# Side-chain substitutions in a nanobody against SUMO

The target is the small ubiquitin-related modifier (SUMO) from Chlorophyta.

Target sequence: MGENKPETKQEQKGGETINIKVKDQDSNEVHFRVKTTTKFDKIMSAFCEKRGIDKQLTRFIFDGHRLRPDQTPQEVDMEEGDSIDMMLEQVGGSFKL

Starting nanobody, numbered sequentially rather than by an antibody scheme: QVQLVESGGGLVQPGGSLRLSCAASGFTDDNSKDNWVRQPPGKGLEWVSDIGAGDGSSTYVDSVEGRFTIIRDNDKKMVYLQMTSLKTEDTAVYYCAKDRQMEDFTMILHEGQGTQVTVSS

This is the structural model for those sequences.
């Protein structure tokens, strides 16, 4: 056993505050300071409102997986400085916004 | 209603120094942090630094730590970014931004035109 002290997960239980970012396919991004217990729904809504995009037309990807609105940064093991990618839902072709 | 105007950008050689200014006018919220963010050409917006409204505690993205200093002057309603040891990777449009408080989180929003910093040999 090479590790003296496994400290993962224990430091995240208190709902700590981290900085994360959300960016779209045009490299526009918004930075958020959130608790690790904040649900993504509110973050997604705020990003979409800032960008003028219909939230129902979007998906948010972290670590190769689509985030659900009821999830939190703690549940997906986000850390300080992590980035979420917003993508438009594909409807069978290119479109402009 | 707050209006933020960035200035002080320019062309500088690697290793050089530059001081950016951010002037606030209109209604301001003294409880909000001030931030610098930047956008390199053809790339996404990167958060650079913030400074607290109270005791002036500051934080920085790792790539600029030790080289950049954020300064707040409440009397003049100014925020500065003192940049030293500039690298070509620091080339970007720089914006100042206020925290926007939401229910359970904070957004960091810029609304000015930004000021261009170009670091080129």
């Amino acid at each position: 056993m090479g590790e003296n002290k496994p400290e993962t997960k224990q430091e995240q239980k208190g709902g700590e505050t981290i900085n994360i970012k959300v960016k779209d396919q045009d490299s526009n991004e918004v930075h958020f300071r959130v608790k690790t217990t904040t649900k993504f729904d509110k973050i997604m809504s705020a990003f979409c409102e800032k960008r003028g995009i219909d939230k129902q037309l979007t998906r948010f990807i972290f670590d190769g997986h689509r985030l659900r609105p009821d999830q939190t940064p703690q549940e997906v093991d986000m850390e300080e400085g992590d980035s979420i990618d917003m993508m438009l839902e594909q409807v069978g072709g290119s479109f402009k916004l | 209603q707050v209006q933020l105007v960035e200035s002080g950008g320019g062309l500088v050689q690697p290793g050089g120094s530059l001081r950016l200014s951010c002037a606030a006018s209109g209604f301001t919220d003294d409880n909000s942090k001030d931030n610098w963010v930047r956008q390199p050409p053809g790339k996404g917006l990167e958060w650079v630094s913030d400074i607290g409204a109270g005791d002036g505690s500051s934080t920085y993205v790792d790539s600029v730590e030790g080289r950049f200093t954020i300064i707040r002057d409440n009397d003049k309603k100014m925020v500065y970014l003192q940049m030293t040891s500039l690298k070509t990777e620091d080339t970007a449009v720089y914006y100042c931004a206020k925290d926007r408080q939401m229910e359970d989180f904070t957004m960091i929003l810029h609304e000015g035109q930004g000021t261009q910093v170009t670091v080129s040999s």

Every structure and outcome here is a computed view of the interface, with no laboratory measurement behind it.

## I108E

I108E is predicted to be strongly unfavorable for binding. In the binder's CDR3 loop, I108 lies against target strand residue H31, and their backbones share a hydrogen bond. With glutamate, the model finds no reliable binding pose. Glutamate has the same backbone groups, so the likely problem is a charge where a hydrophobic side chain covered the histidine. The starting design remains the current lead.

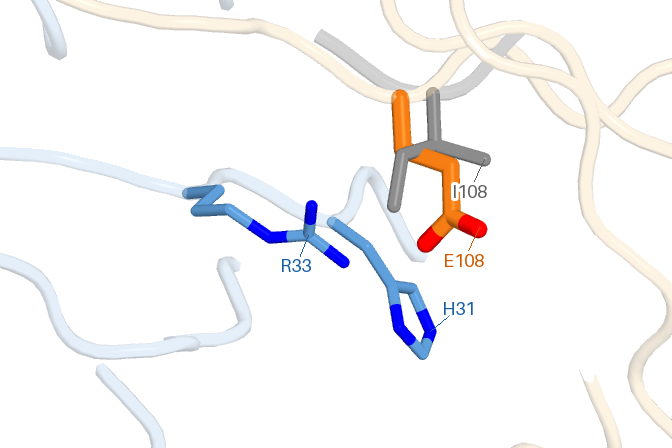
I108E near target H31 and R33, with the old side chain gray, the new one orange and target residues blue. Each close-up shows one of several predicted models, with close polar atoms joined by dashes; a bond that most other predictions lack is treated as absent in the text.

## N35K/L109Y

The N35K/L109Y mutant shows reduced predicted binding and is set aside. Binder N35 only grazes target R33, while binder L109 rests against K50 on the target helix. The mutant cannot be placed with confidence. Lysine may repel the arginine, or tyrosine may be too bulky for the leucine's space, but the effects cannot be separated.

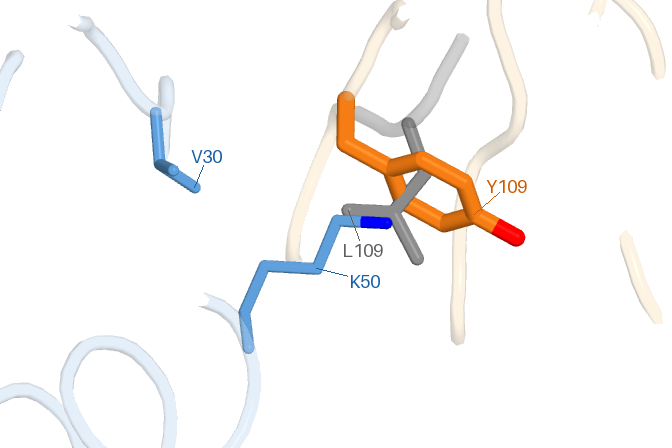
L109Y near target V30 and K50.

## E103Q/D104I

With E103Q/D104I applied, binding is expected to be greatly reduced, so the lead is unchanged. Both original CDR3 residues form salt bridges with target helix residue K42, and D104 also has a backbone hydrogen bond to target loop residue T38. No dependable pose emerges for the mutant, plausibly because neither new side chain can balance the lysine's positive charge.

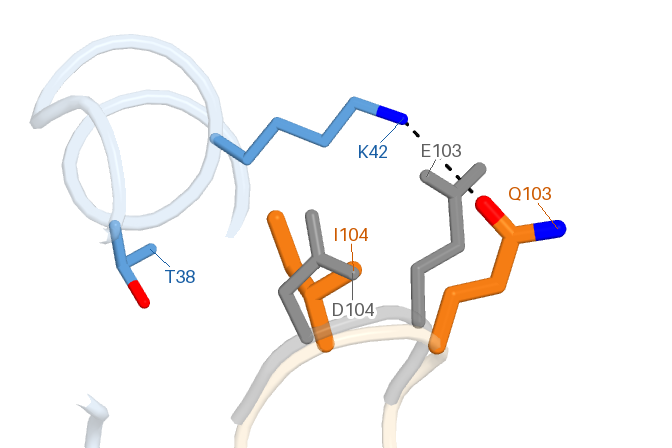
E103Q and D104I near target T38 and K42.

## F105L

Predicted affinity after F105L stands about level with that of the current lead. Binder F105 sits between the target's strand and helix, touching F32, V34, K42, I43 and A46. Leucine reaches the same residues, which suggests that hydrophobic filling matters more here than aromaticity.

Elsewhere, binder N35 gains a hydrogen bond to target R33, binder L45 gains a backbone hydrogen bond to target K21, and binder M102 replaces M107 against target A46. These changes bring no net advantage, and F105 stays.

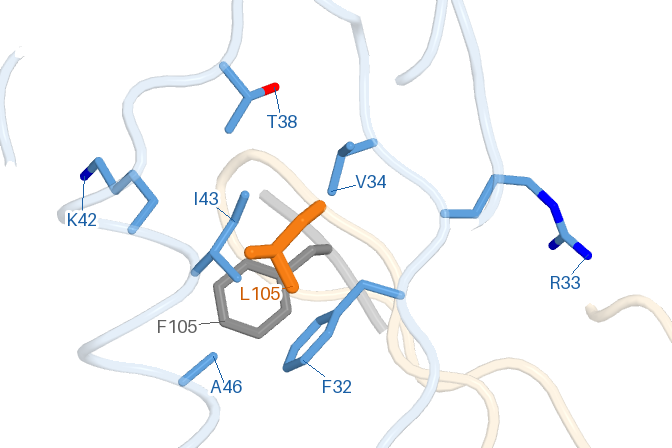
F105L among target F32, V34, K42, I43 and A46.

## K33Q/E103Q

K33Q/E103Q is predicted to be unfavorable for binding and is not kept. Binder K33, in CDR1, lies near the similarly charged target R33, and glutamine removes that repulsion. However, binder Q103 gives up the salt bridge to target K42. Both glutamines make only marginal contact, so the lost attraction may outweigh the relief.

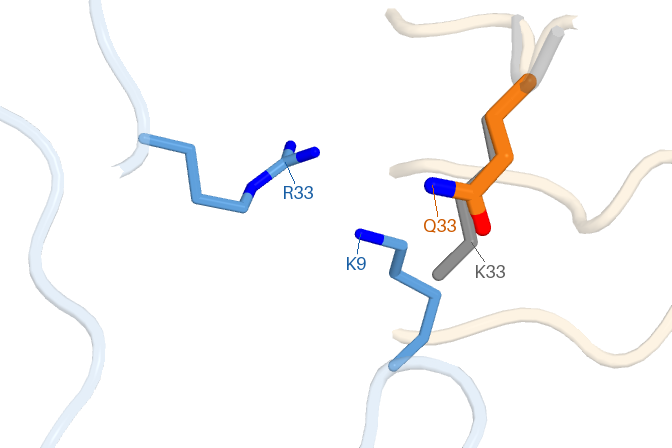
K33Q with target K9 and R33, the old binder overlaid on the new pose.

## D99Y/E103R

The D99Y/E103R mutant shows sharply reduced binding in the prediction and is dropped. Binder D99 loses the charge that paired with target R33, and binder position 103 turns positive where it paired with target K42. The model settles on no convincing complex, as might be expected when basic target residues lose their acidic partners.

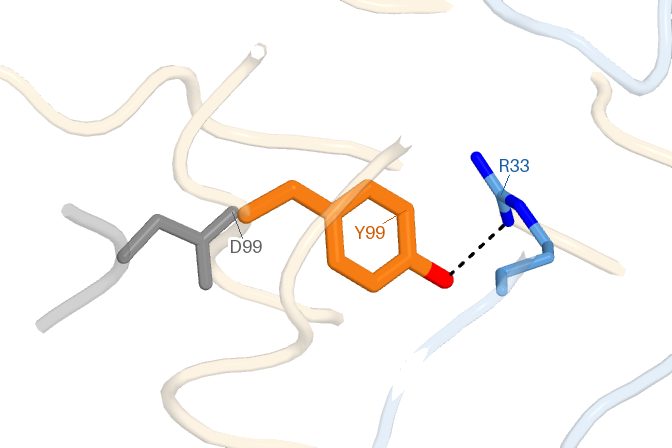
D99Y beside target R33.

## M102Y

With M102Y applied, binding is predicted to be enhanced. Methionine at this CDR3 position hardly reaches target helix residue A46, whereas tyrosine lies against it. Alanine's small side chain probably leaves room for a broad ring to cover the helix surface. This mutant becomes the current lead.

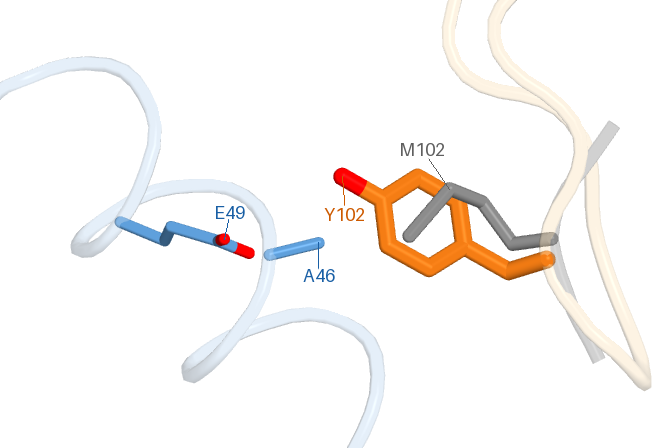
M102Y near target A46 and E49.

## L109R

Computed affinity after L109R stands below that of the current lead. Binder L109 makes a packing contact with target K50, whose long hydrocarbon stem can suit a nonpolar neighbor. Arginine instead brings a positive charge close to the lysine's own. Repulsion and lost packing probably both contribute, and L109 is retained.

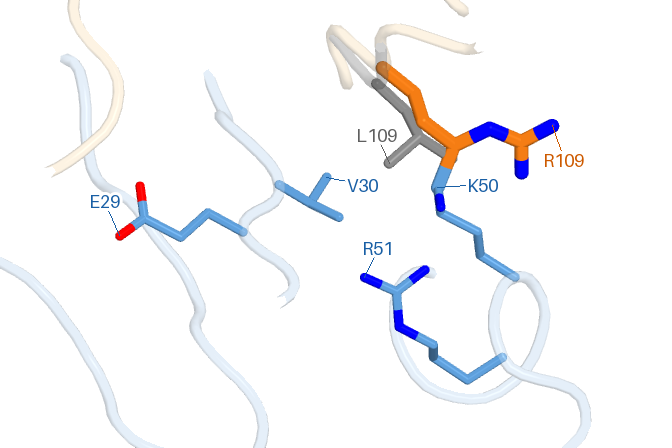
L109R near target E29, V30, K50 and R51.

## Y102M/T106K

Y102M/T106K is unfavorable for modelled binding, and the lead stands. Restoring methionine undoes the close contact with target A46, which could by itself explain the decline. Binder K106 keeps threonine's backbone hydrogen bond with target R33, and binder L45 gains packing against target H31. Lysine beside arginine may carry a cost, but this pair does not isolate it.

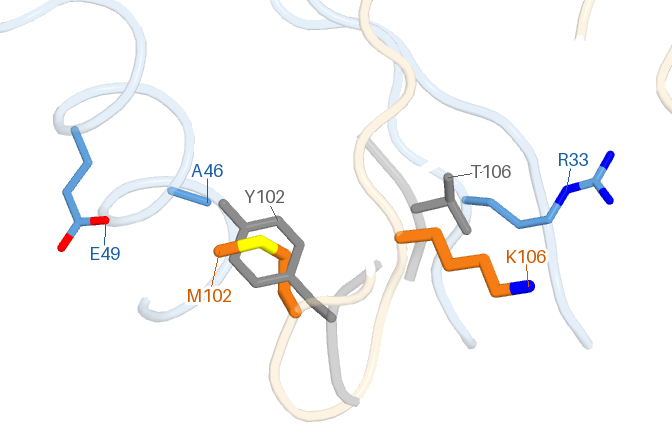
Y102M and T106K with target R33, A46 and E49.

## D104T/M107E

The D104T/M107E mutant shows much weaker predicted binding and is discarded. In the lead, binder D104 engages target T38 and K42, while binder M107 spans the hydrophobic target residues V30, F32 and A46. The mutant has no well-defined pose. It removes a charge that has a partner and adds one against a nonpolar patch, and either change could be costly.

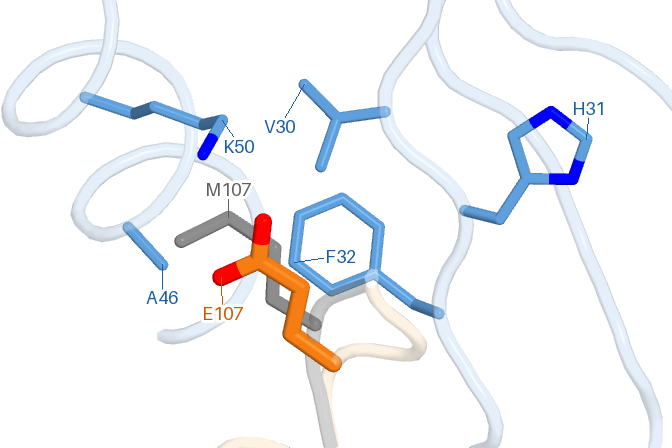
M107E near target V30, F32, A46 and K50.

## Y102D/I108D

With Y102D/I108D applied, binding is expected to fall steeply, so neither substitution is kept. Binder Y102 and I108 cover target A46 and H31, respectively, and with aspartates the binder's placement becomes uncertain. Short, charged side chains probably replace that packing poorly, in keeping with I108E.

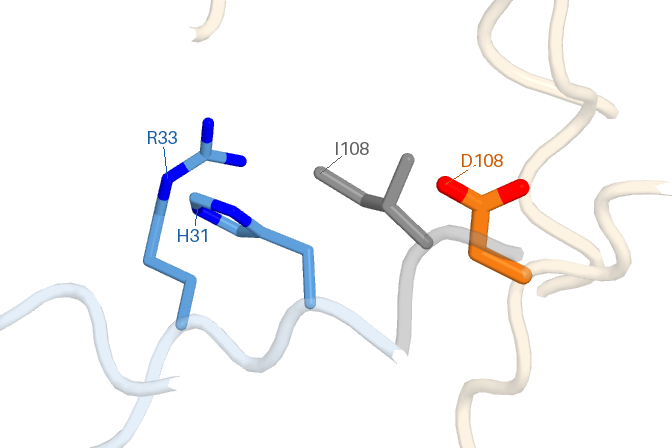
I108D near target H31 and R33, the mutant overlaid on the earlier design's pose.

## T106E/I108Y

Predicted affinity after T106E/I108Y stands below that of the current lead, which is retained. Both positions preserve their backbone hydrogen bonds to the target strand. Binder E106 adds a salt bridge with target R33, and binder Y108 touches target F32 as well as H31.

The pose also shifts, bringing binder L45 against target H31 and binder W47 against target R33, but placing binder K33 near that same arginine. The repulsion or the shift may offset the gains, though the contacts do not clearly explain the result. A richer set of contacts need not mean a better interface.

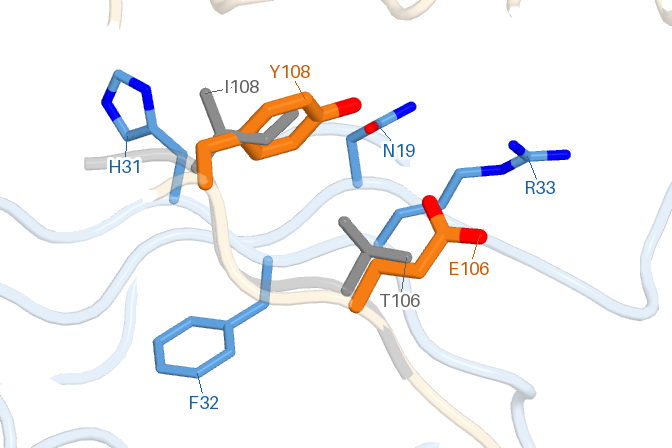
T106E and I108Y with target N19, H31, F32 and R33.

## R100K/M107I

R100K/M107I is predicted to be highly unfavorable for binding and is not carried forward. Binder position 100 remains positive and close to target K50. At binder position 107, isoleucine keeps contact with target F32 but loses V30 and A46. This looks like the likelier cause, since isoleucine branches near the backbone and lacks methionine's flexible reach, although it is not tested alone.

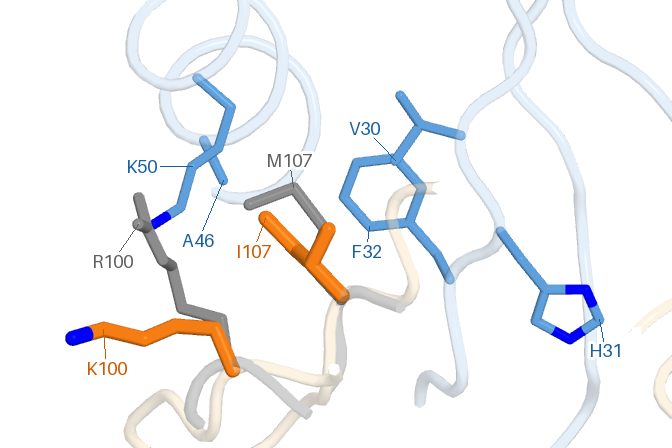
R100K and M107I with target V30, F32, A46 and K50.

## D104G/M107Y

The D104G/M107Y mutant shows greatly reduced computed binding, leaving the lead in place. No trustworthy pose remains to inspect. Glycine cannot make the salt bridge to target K42 and may loosen the loop. A rigid tyrosine may also fit poorly where methionine lies across target V30, F32 and A46.

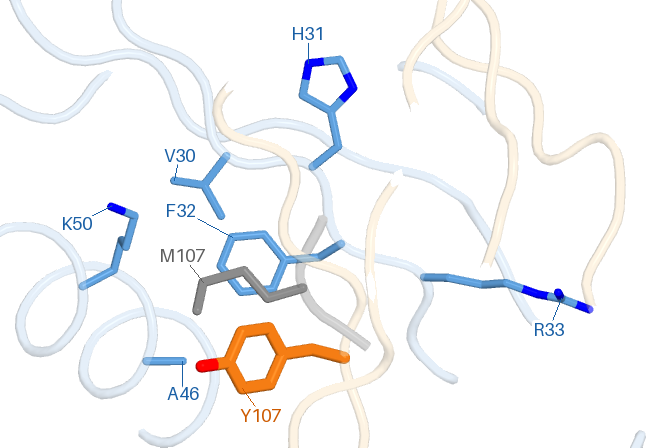
M107Y near target V30, F32, A46 and K50.

## E103D/M107I

With E103D/M107I applied, predicted binding is much reduced, and the lead again holds. Binder E103 only brushes target K42 in this lead, and aspartate preserves its charge, yet the mutant cannot be positioned reliably. Suspicion falls on M107I, shared with the earlier R100K/M107I mutant, though a contribution from the shorter acid cannot be excluded.

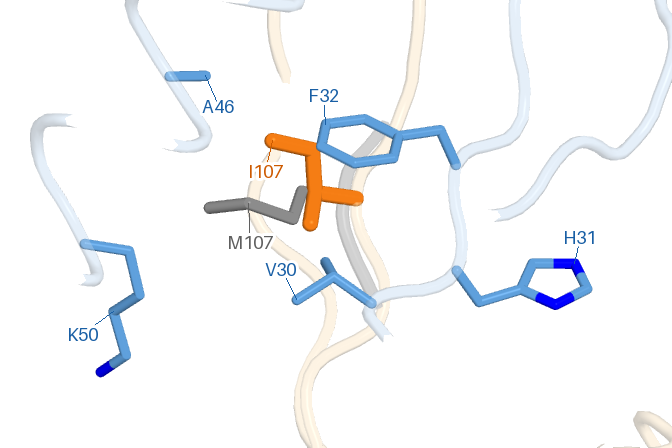
M107I near target V30, F32 and A46, the mutant overlaid on the earlier design's pose.

## T106S/I108L

Modelled affinity after T106S/I108L stands above that of the current lead. Binder S106 keeps the backbone hydrogen bond to target R33, and binder L108 keeps both the backbone bond and the packing with target H31. Binder framework residue W47 now rests against target R33. Both substitutions remove branching next to the backbone, which may let the segment settle more comfortably, but neither can be credited alone. They join M102Y in the new lead.

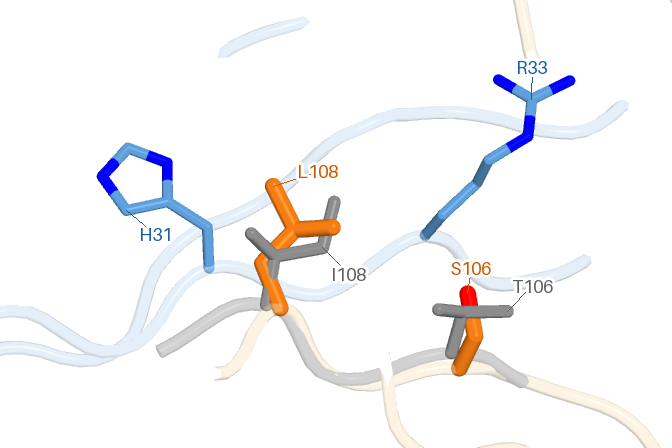
T106S and I108L beside target H31 and R33.

## A53I/S58I

A53I/S58I is predicted to be favorable for binding. These positions in the binder's CDR2 region make no consistent contact with the target before or after substitution, so the contacts do not explain the gain. An indirect effect on the binder's shape is possible. Both isoleucines are carried into the current lead.

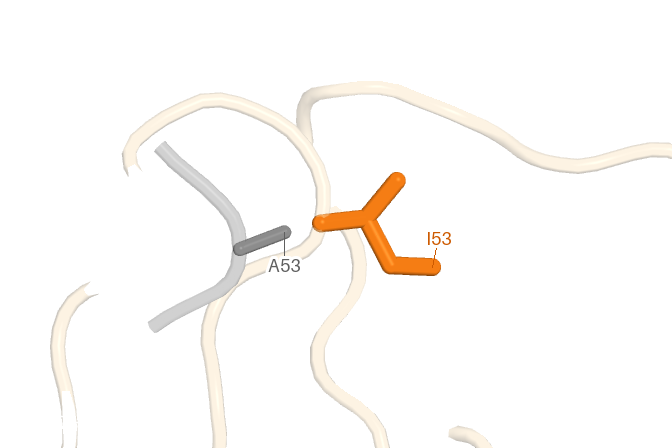
A53I, with no target residue near enough to be drawn.

## R100Y/S106E

The R100Y/S106E mutant shows far weaker predicted binding and is not adopted. Binder R100 only skims target E49, whereas tyrosine lies against target K50. Binder E106 keeps the backbone bond to target R33 and adds packing there.

However, the pose shifts. Binder D50 loses its salt bridge with target R33, and binder D104 and F105 lose their packing against target T38. The local gains seem to come at the expense of established contacts. T106E/I108Y also shifted the pose, which casts suspicion on glutamate at 106 without isolating it.

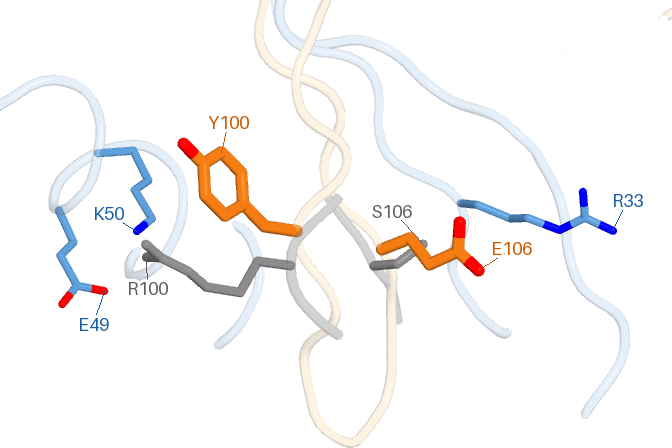
R100Y and S106E with target R33, E49 and K50.

## The final design

The best design overall is A53I/S58I/M102Y/T106S/I108L. Its predicted binding is far better than that of the starting nanobody, and its interface is modelled with confidence.

Final sequence: QVQLVESGGGLVQPGGSLRLSCAASGFTDDNSKDNWVRQPPGKGLEWVSDIGIGDGSITYVDSVEGRFTIIRDNDKKMVYLQMTSLKTEDTAVYYCAKDRQYEDFSMLLHEGQGTQVTVSS

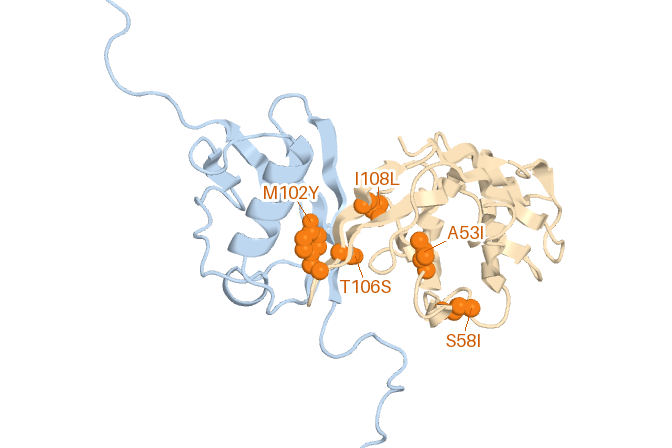
The final complex, with the target pale blue, the binder pale orange and side chains that differ from the start as orange spheres.

## What this target wants from a binder

The predictions favor a CDR3 that pairs with the target's strand and fills the space between that strand and the helix. Binder positions 106 and 108 make the backbone bonds to target R33 and H31, with small serine and hydrophobic leucine the best combination tried. Binder position 105 suits a hydrophobic residue, either phenylalanine or leucine. At binder 107, flexible methionine is favored, though every replacement came with another substitution. Binder Y102 and L109 extend the packing onto target A46 and K50.

Around this core, the predictions favor acidic partners for the target's basic residues: binder D104 with target K42, and binder D50 with target R33. Binder framework residues L45 and W47 add contact with target H31 and R33.

The predictions argue against acids at binder packing positions 102, 107 and 108, a positive charge at 109, and stripping away the acids that face target K42 and R33. Of these, only glutamate at 108 and arginine at 109 are tested alone. New contacts that displace the pose also fare poorly, while the favored substitutions at the interface preserve the backbone pairing and refine the packing around it.